Biochemist: A lone phenylalanine stands out among the aliphatic and charged side chains of this target site. What are the two proteins?

The target is the crossover junction endodeoxyribonuclease RuvC from Alphaproteobacteria: MRLIGLDPSLTRTGWGIIDVKGRDFAFVASGAVRTNPKQTMAERLGHLDCELGKVLETHGPAEAALEQIFVNRNPRSTLALGLARGAVFVSVARRQMPVHEYAPATVKQAVTGQGNASKERVAALVRALLPKATLETHDASDALAVAICHANHARSHARLVVTGGCP

The starting minibinder has 73 residues: SDPPPSPGELNLLRMLLGPFMSMLREGSSEEEVMRKARAILPFFNPAQQRRIIAVAREAIRRVRAMRAAGLIQ

Predicted structure:
Amino acid sequence: MRLIGLDPSLTRTGWGIIDVKGRDFAFVASGAVRTNPKQTMAERLGHLDCELGKVLETHGPAEAALEQIFVNRNPRSTLALGLARGAVFVSVARRQMPVHEYAPATVKQAVTGQGNASKERVAALVRALLPKATLETHDASDALAVAICHANHARSHARLVVTGGCP
Amino acid sequence: SDPPPSPGELNLLRMLLGPFMSMLREGSSEEEVMRKARAILPFFNPAQQRRIIAVAREAIRRVRAMRAAGLIQ
């Protein structure tokens, strides 16, 4: 099964794609969608949707995964993030892809074994878990971490659904 | 003497086995696998480090056995 992890940002949305077969997963591709800060919000979100759409059509992932956000930050940056995230959700939903969200601590726990792991530790473990991944952008590391987290949870959930007529 | 791994740590160790084996099957040397394993050790305590190294060695052992049995090139 092919999965996409997404790290939405108005300026630079990271994406990372992996293939999952049983307990194994392999790197497929990664990158970022950049928007022009001199354009209007509508133009930037439209560009994000358009370019993400090309990524989704090119690679054909079956499911998408994102990190949850928290609202206790700077209101302007929170709003911009929310708009970018909304555009990403629409792009994925329009293609009838399931979207899964994970808490930041859950992503860190899945990738490093530690829910409060540093950004450096997460990046190091992504490189170890996906040796073929290129470090094209810093945002791709976080997107790949979310994809790995989803691969791990999807395997557990699929096992529970198949066997868990008795949870 | 070492404390048992947490469930999260055990899951991470299981996830590392596949990538290390894939590196070997795709032409990386055993030394390159060990170097990759050593690169993450600074983020772990000594007991965890020993387990990570053991996973890398297990990957090497499994690929060697598969080649000896003619299951891979």

Structural biologist: That residue is the target's Phe25, on a strand beside a mostly helical surface that the binder meets with two helices. Every structure and binding verdict here comes from computation, with no measurement behind it.

Biochemist: What does M23R in the binder do to binding?

Structural biologist: It greatly weakens predicted binding. Met23, in helix 1, rests against the target's Pro131, and so does arginine. A charge may be unwelcome beside that nonpolar ring, but the contacts alone don't explain the loss.

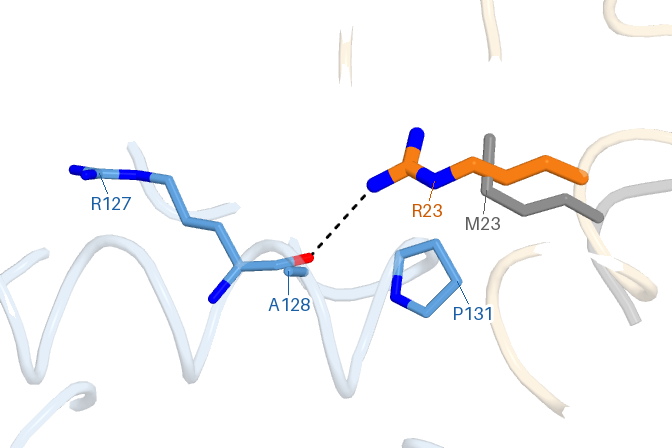
M23R near target Arg127, Ala128 and Pro131, with the old side chain gray, the new one orange and the target's residues blue. Each close-up shows one of several predicted models, with close polar atoms joined by dashes; the text goes by what most predictions agree on, which may be fewer bonds.

Biochemist: Say we engineer in P19A. Gain, loss or no real change?

Structural biologist: A predicted gain, so this mutant becomes the parent for further changes. Pro19 contacts target Leu129 and Pro131, while alanine keeps only Leu129. The benefit may lie in the backbone, since alanine restores an amide hydrogen and generally suits a helix better than proline.

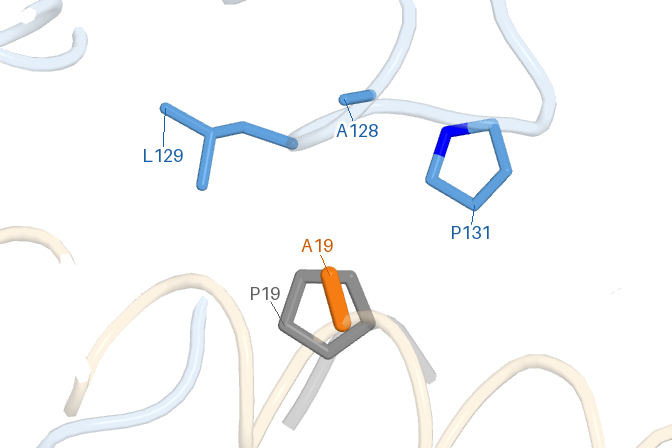
P19A beside target Ala128, Leu129 and Pro131.

Biochemist: Should I prioritize N11G with M23L?

Structural biologist: No, predicted binding falls. In helix 1, Asn11 grazes target Ala110, Asn152 and Arg155, whereas glycine makes no lasting contact. Leu23 still meets target Pro131. Glycine may loosen the helix, but the effects of the two changes can't be separated.

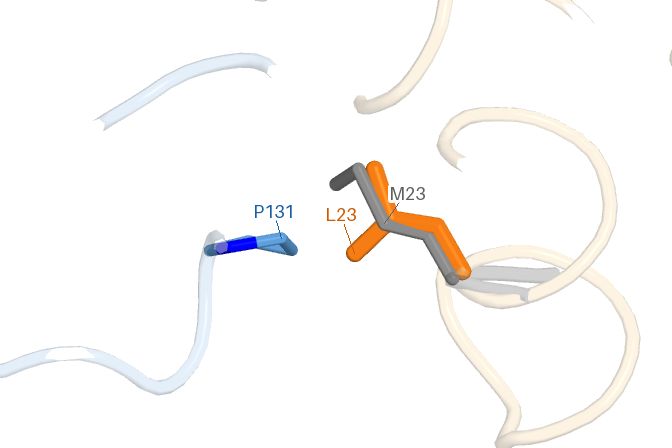
M23L beside target Pro131.

Biochemist: With N11L and E26R, would binding suffer?

Structural biologist: Yes, severely, in the model. Leu11 settles against target Asn152, but Glu26's salt bridge to target Lys132 gives way to neighboring positive charges. The binder's Leu12 also loses target Leu129. Repulsion is a plausible cause, though E26R isn't seen alone.

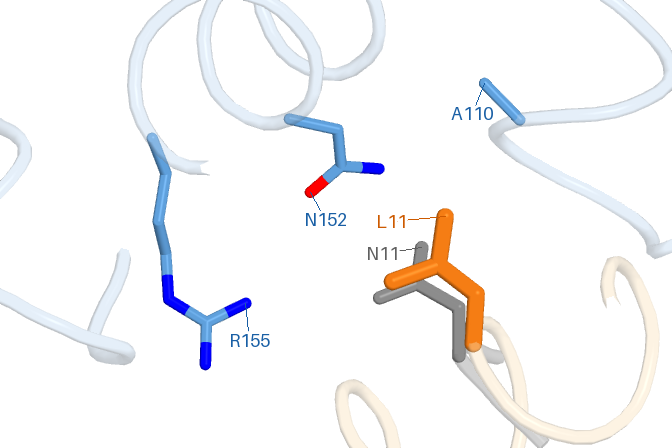
N11L near target Ala110, Asn152 and Arg155.

Biochemist: Is E9R with L12N predicted to improve on the parent?

Structural biologist: No, it is a large step backward. Glu9 has no stable partner, and Arg9 only skims target Gln109 and Gly113. Leu12, in helix 1, nestles against target Thr112, Leu125 and Leu129. Asparagine keeps Thr112 and hydrogen-bonds to the target's Val111 backbone, but gives up both leucines, probably a poor exchange.

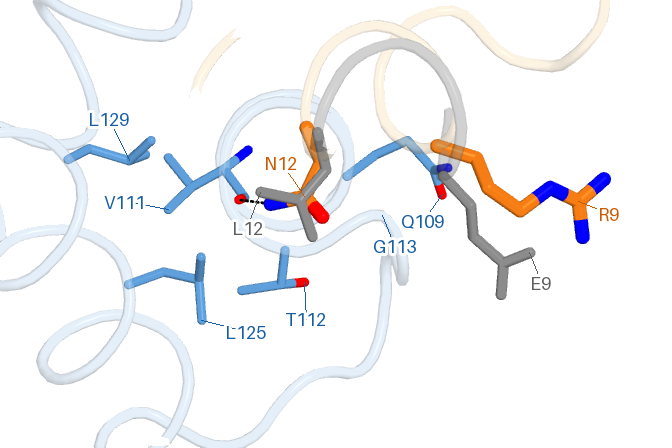
L12N and E9R with target Gln109, Val111, Thr112, Gly113, Leu125 and Leu129.

Biochemist: Does L16M with F43L leave binding intact?

Structural biologist: No, predicted binding is badly impaired. Leu16 sits against target Leu129, while methionine only brushes it and Leu125. In helix 2, Leu43 retains Phe43's contacts with target Glu120 and Arg121, including the backbone hydrogen bond to Arg121, but loses Ala124. Binder Ile40 also parts from target Leu125. Both helices seem to fit more loosely.

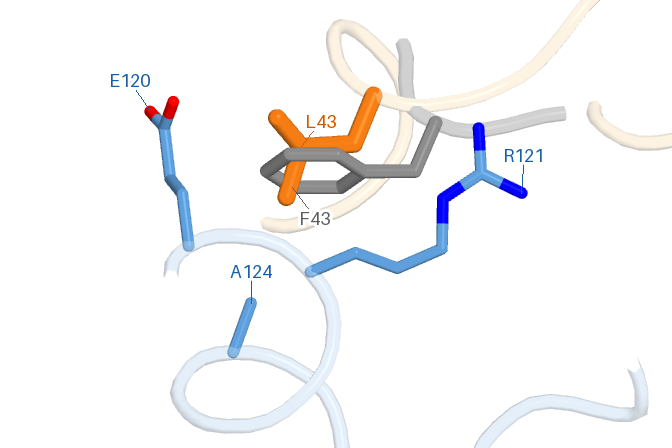
F43L beside target Glu120, Arg121 and Ala124.

Biochemist: What do M15T and F44Q do together?

Structural biologist: They sharply weaken predicted binding, and the binder can't be placed reliably. In the parent, Met15 lies against target Phe25, Leu129 and Ile148, and the loop residue Phe44 against target Arg121 and Leu125. Smaller, more polar replacements presumably cover these surfaces poorly, though either change could dominate.

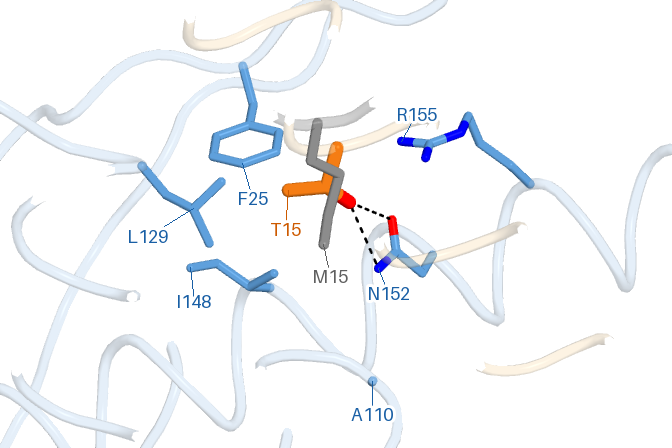
M15T among target residues including Phe25, Leu129 and Ile148.

Biochemist: Suppose we introduce K36R. Gain, loss or neither?

Structural biologist: No real change is predicted, so the parent stays. Lys36, in helix 2, contacts target Ala128. Arginine also reaches Pro131, and binder Arg14 gains a hydrogen bond to the target's Arg23 backbone. Extra contacts don't necessarily make a better design.

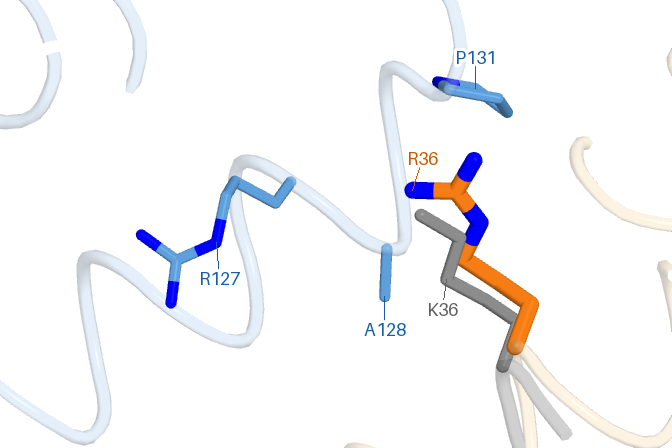
K36R near target Arg127, Ala128 and Pro131.

Biochemist: Does L12V with I40F deserve priority?

Structural biologist: No, expected binding drops steeply. The shorter Val12 keeps target Thr112 and Leu125 but misses Leu129. Phe40 keeps target Ala124 and Ala128 while trading Leu125 for Arg127. Binder Leu16 picks up Leu125, apparently without compensating. Both changes stay hydrophobic, which suggests that shape matters too.

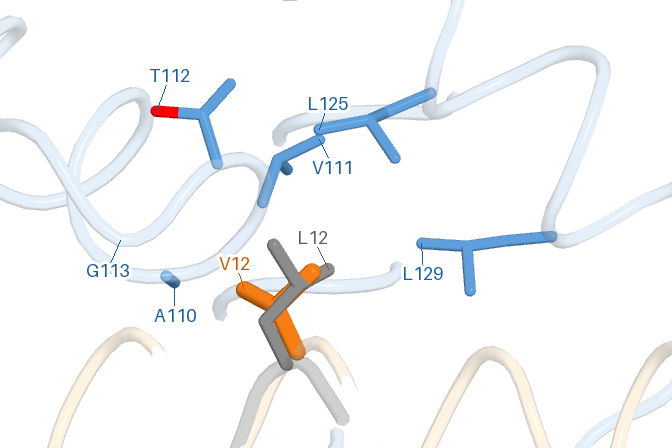
L12V among target residues including Thr112, Leu125 and Leu129.

Biochemist: Would binding suffer with S6D and G8A?

Structural biologist: No, it is predicted to improve, and both changes join P19A in the parent. Loop position 6 has no persistent target contact before or after. Gly8 just grazes target Gln109 and Gly113, whereas alanine rests against Gln109. Its methyl may add packing and steady helix 1, and aspartate may favor the start of that helix, so neither gets sole credit.

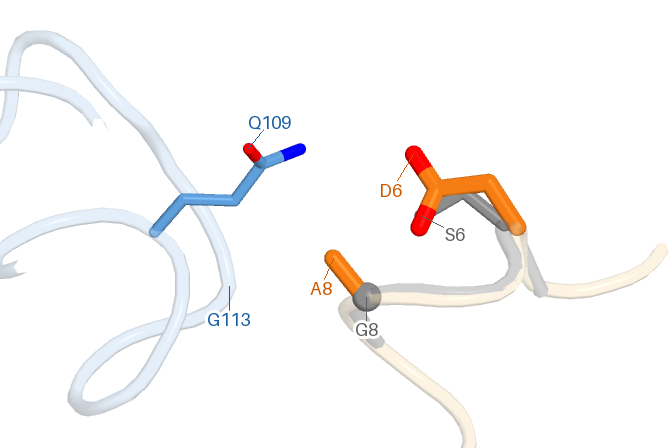
G8A and S6D, shown with target Gln109 and Gly113.

Biochemist: Is L12H an improvement on this parent?

Structural biologist: No, it is a major predicted setback. Histidine hydrogen-bonds to the target's Val111 backbone and meets Thr112 and Gly113, but leaves Leu125 and Leu129. The polar bond seems no substitute for that hydrophobic contact.

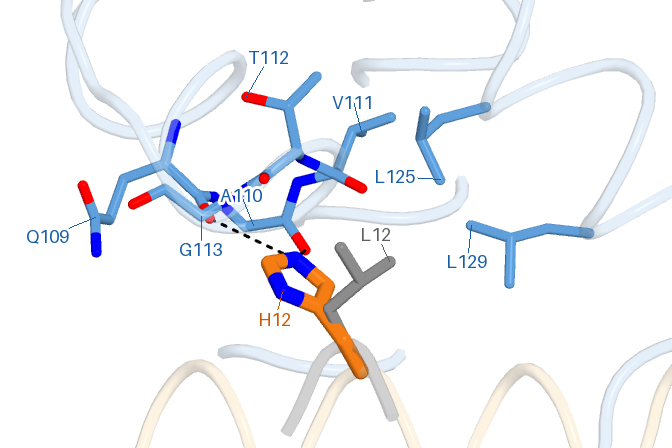
L12H with target Val111, Thr112, Gly113, Leu125 and Leu129.

Biochemist: Does binding survive M15K with L16V?

Structural biologist: It is heavily impaired in the prediction, which offers no trustworthy bound arrangement. Lysine would bring a charge to Met15's nonpolar partners, target Phe25, Leu129 and Ile148. Valine is shorter than Leu16, which reaches Leu129, and less suited to a helix. Either could be responsible.

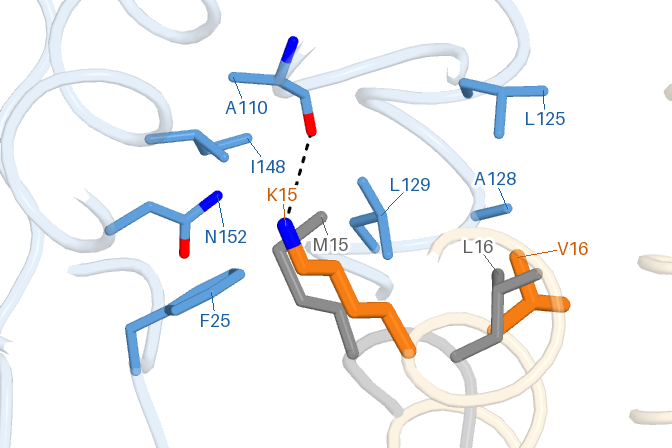
M15K and L16V near target Phe25, Leu125, Leu129 and Ile148.

Biochemist: What is the effect of L12S with A19G?

Structural biologist: Predicted binding is much weaker, and the binder's placement is too uncertain to read contacts from. In the parent, both positions touch target Leu129. Both changes remove nonpolar carbon there, and glycine may also destabilize helix 1.

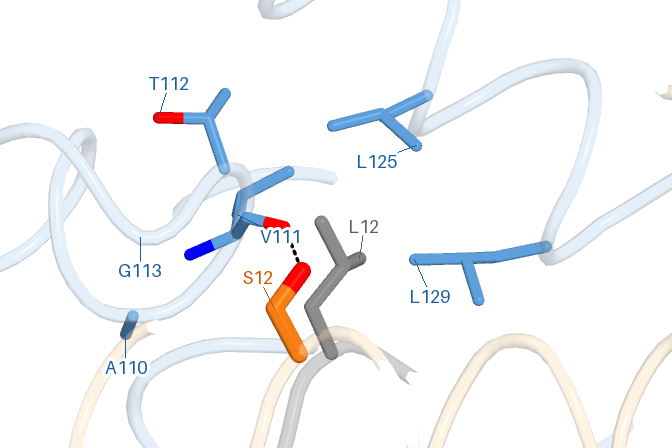
L12S with target residues including Thr112, Leu125 and Leu129.

Biochemist: Say we go larger, with L12W. Gain or loss?

Structural biologist: A large predicted loss. Tryptophan keeps target Thr112 and Leu125 and adds Gly113, but misses Leu129, while binder Ile40 loses Leu125. The bulky ring probably disturbs the fit of its neighbors.

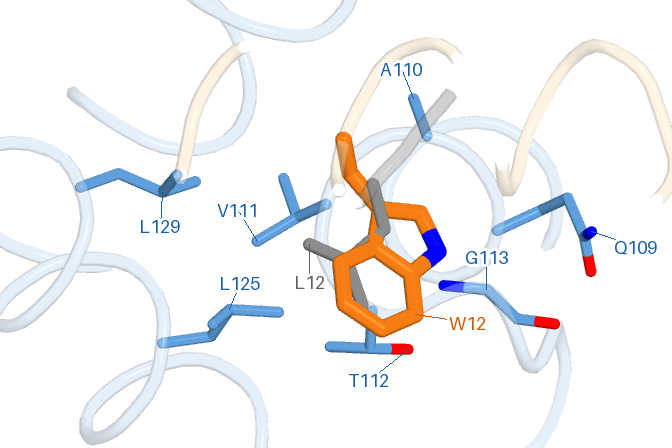
L12W near target Thr112, Gly113, Leu125 and Leu129.

Biochemist: Should R14E be a priority?

Structural biologist: Not particularly, as predicted binding is about the same, and the parent keeps Arg14. That helix 1 residue sits near the like charges of target Arg23 and Arg155. Glutamate touches them only lightly, and binder Asn11 gains a hydrogen bond to Arg155. The charge reversal looks attractive, but water may screen these interactions.

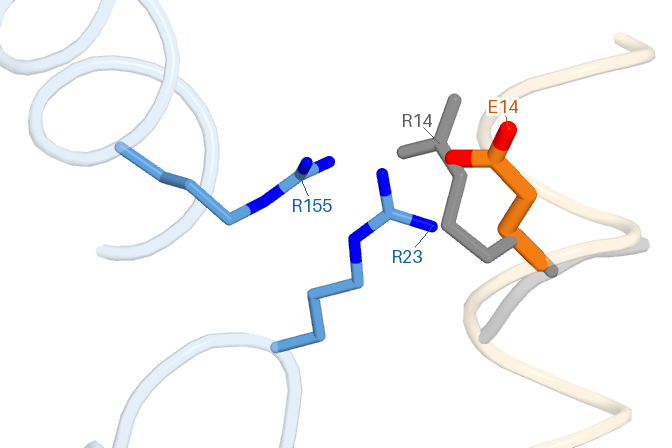
R14E beside target Arg23 and Arg155.

Biochemist: If L12W comes with M15F, does binding suffer?

Structural biologist: Yes, greatly, by the prediction. Trp12 lies against target Val111, Thr112 and Gly113, hydrogen-bonding to the Val111 backbone but leaving Leu125 and Leu129. Phe15 keeps target Phe25 and Ile148 and swaps Leu129 for Asn152. Binder Ala19 and Ser22 now engage Phe25, and binder Arg25 forms a salt bridge with target Asp24. Meanwhile, Leu16 loses target Leu129, and Ile40 loses target Ala124 and Ala128. The binder seems to shift toward the strand at the expense of the helical patch.

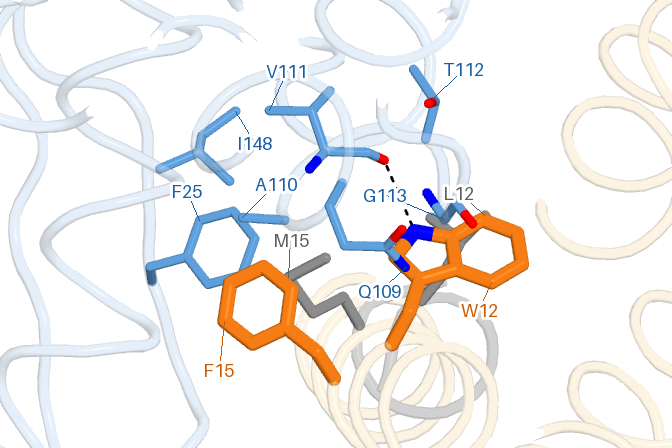
L12W and M15F with target Phe25, Val111, Thr112, Gly113 and Ile148.

Biochemist: Is G18H expected to beat the parent?

Structural biologist: No, it is roughly equal and isn't kept. Gly18, in helix 1, scarcely reaches target Asp24. Histidine hydrogen-bonds to it and leans on target Arg23. These polar contacts may only repay the cost of displacing water.

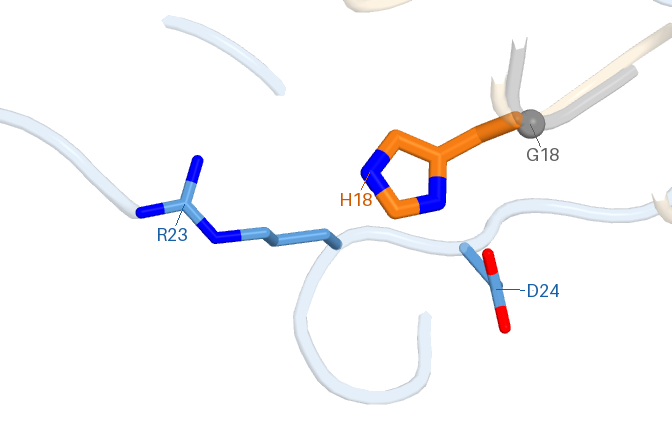
G18H beside target Arg23 and Asp24.

Biochemist: Does F44V leave binding intact?

Structural biologist: No, it impairs predicted binding. Phe44 covers target Arg121 and Leu125, while valine merely brushes Arg121. Binder Ile40 loses target Ala124, although Leu16 gains target Leu125 and Ala128, and Asn11 hydrogen-bonds to target Asn152. Those adjustments apparently don't replace the ring's reach.

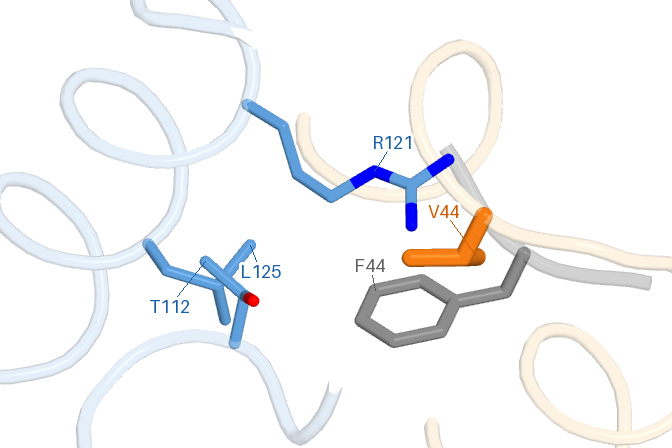
F44V near target Thr112, Arg121 and Leu125.

Biochemist: What does L12N do by itself?

Structural biologist: It weakens predicted binding drastically. Asparagine again keeps target Thr112 and bonds to the Val111 backbone while losing Leu125 and Leu129. So this change is enough for a large loss without E9R, probably because it leaves those leucines less well covered.

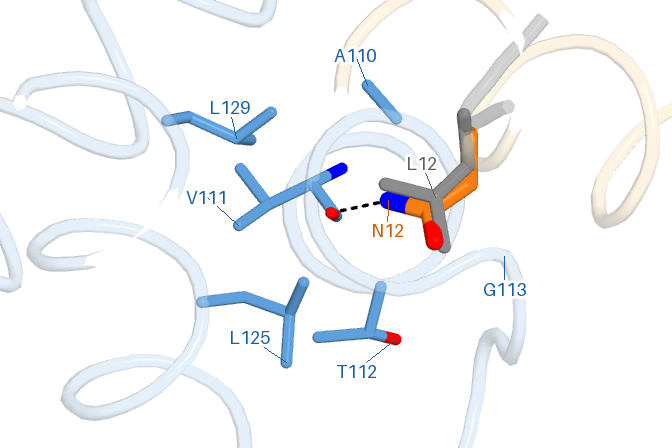
L12N with target Val111, Thr112, Leu125 and Leu129.

Biochemist: Which design comes out best overall?

Structural biologist: The mutant carrying S6D, G8A and P19A, which is predicted to bind better than the start and has a confidently modelled interface.

Its sequence is: SDPPPDPAELNLLRMLLGAFMSMLREGSSEEEVMRKARAILPFFNPAQQRRIIAVAREAIRRVRAMRAAGLIQ

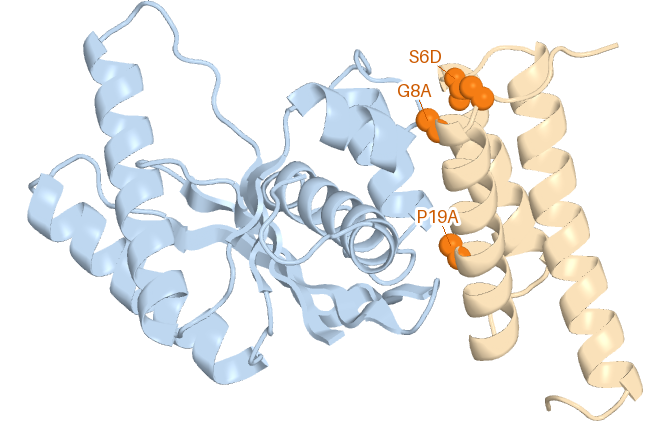
The whole final complex, with the target pale blue, the binder pale orange and the side chains from S6D, G8A and P19A as orange spheres.

Biochemist: So what does this target want from a binder?

Structural biologist: The predictions favor closely fitted hydrophobic cover over target Leu125 and Leu129. The clearest case is leucine at binder position 12, where asparagine, histidine and tryptophan each do much worse on their own. Phe44 also does better than the smaller valine. Met15, Leu16, Ile40 and Phe43 extend the nonpolar face toward target Phe25, Ile148, Ala124 and Arg121, though the evidence for them comes from paired changes.

Around that core, the predictions favor alanine over proline at binder position 19, methionine over arginine at 23, and Asp6 together with Ala8. Keeping Glu26 opposite target Lys132 looks prudent, while positions 14, 18 and 36 tolerate the changes tried without benefit. The models argue against polar, undersized or oversized side chains in the core, and against gaining a hydrogen bond or salt bridge at the price of contact with the target's leucines.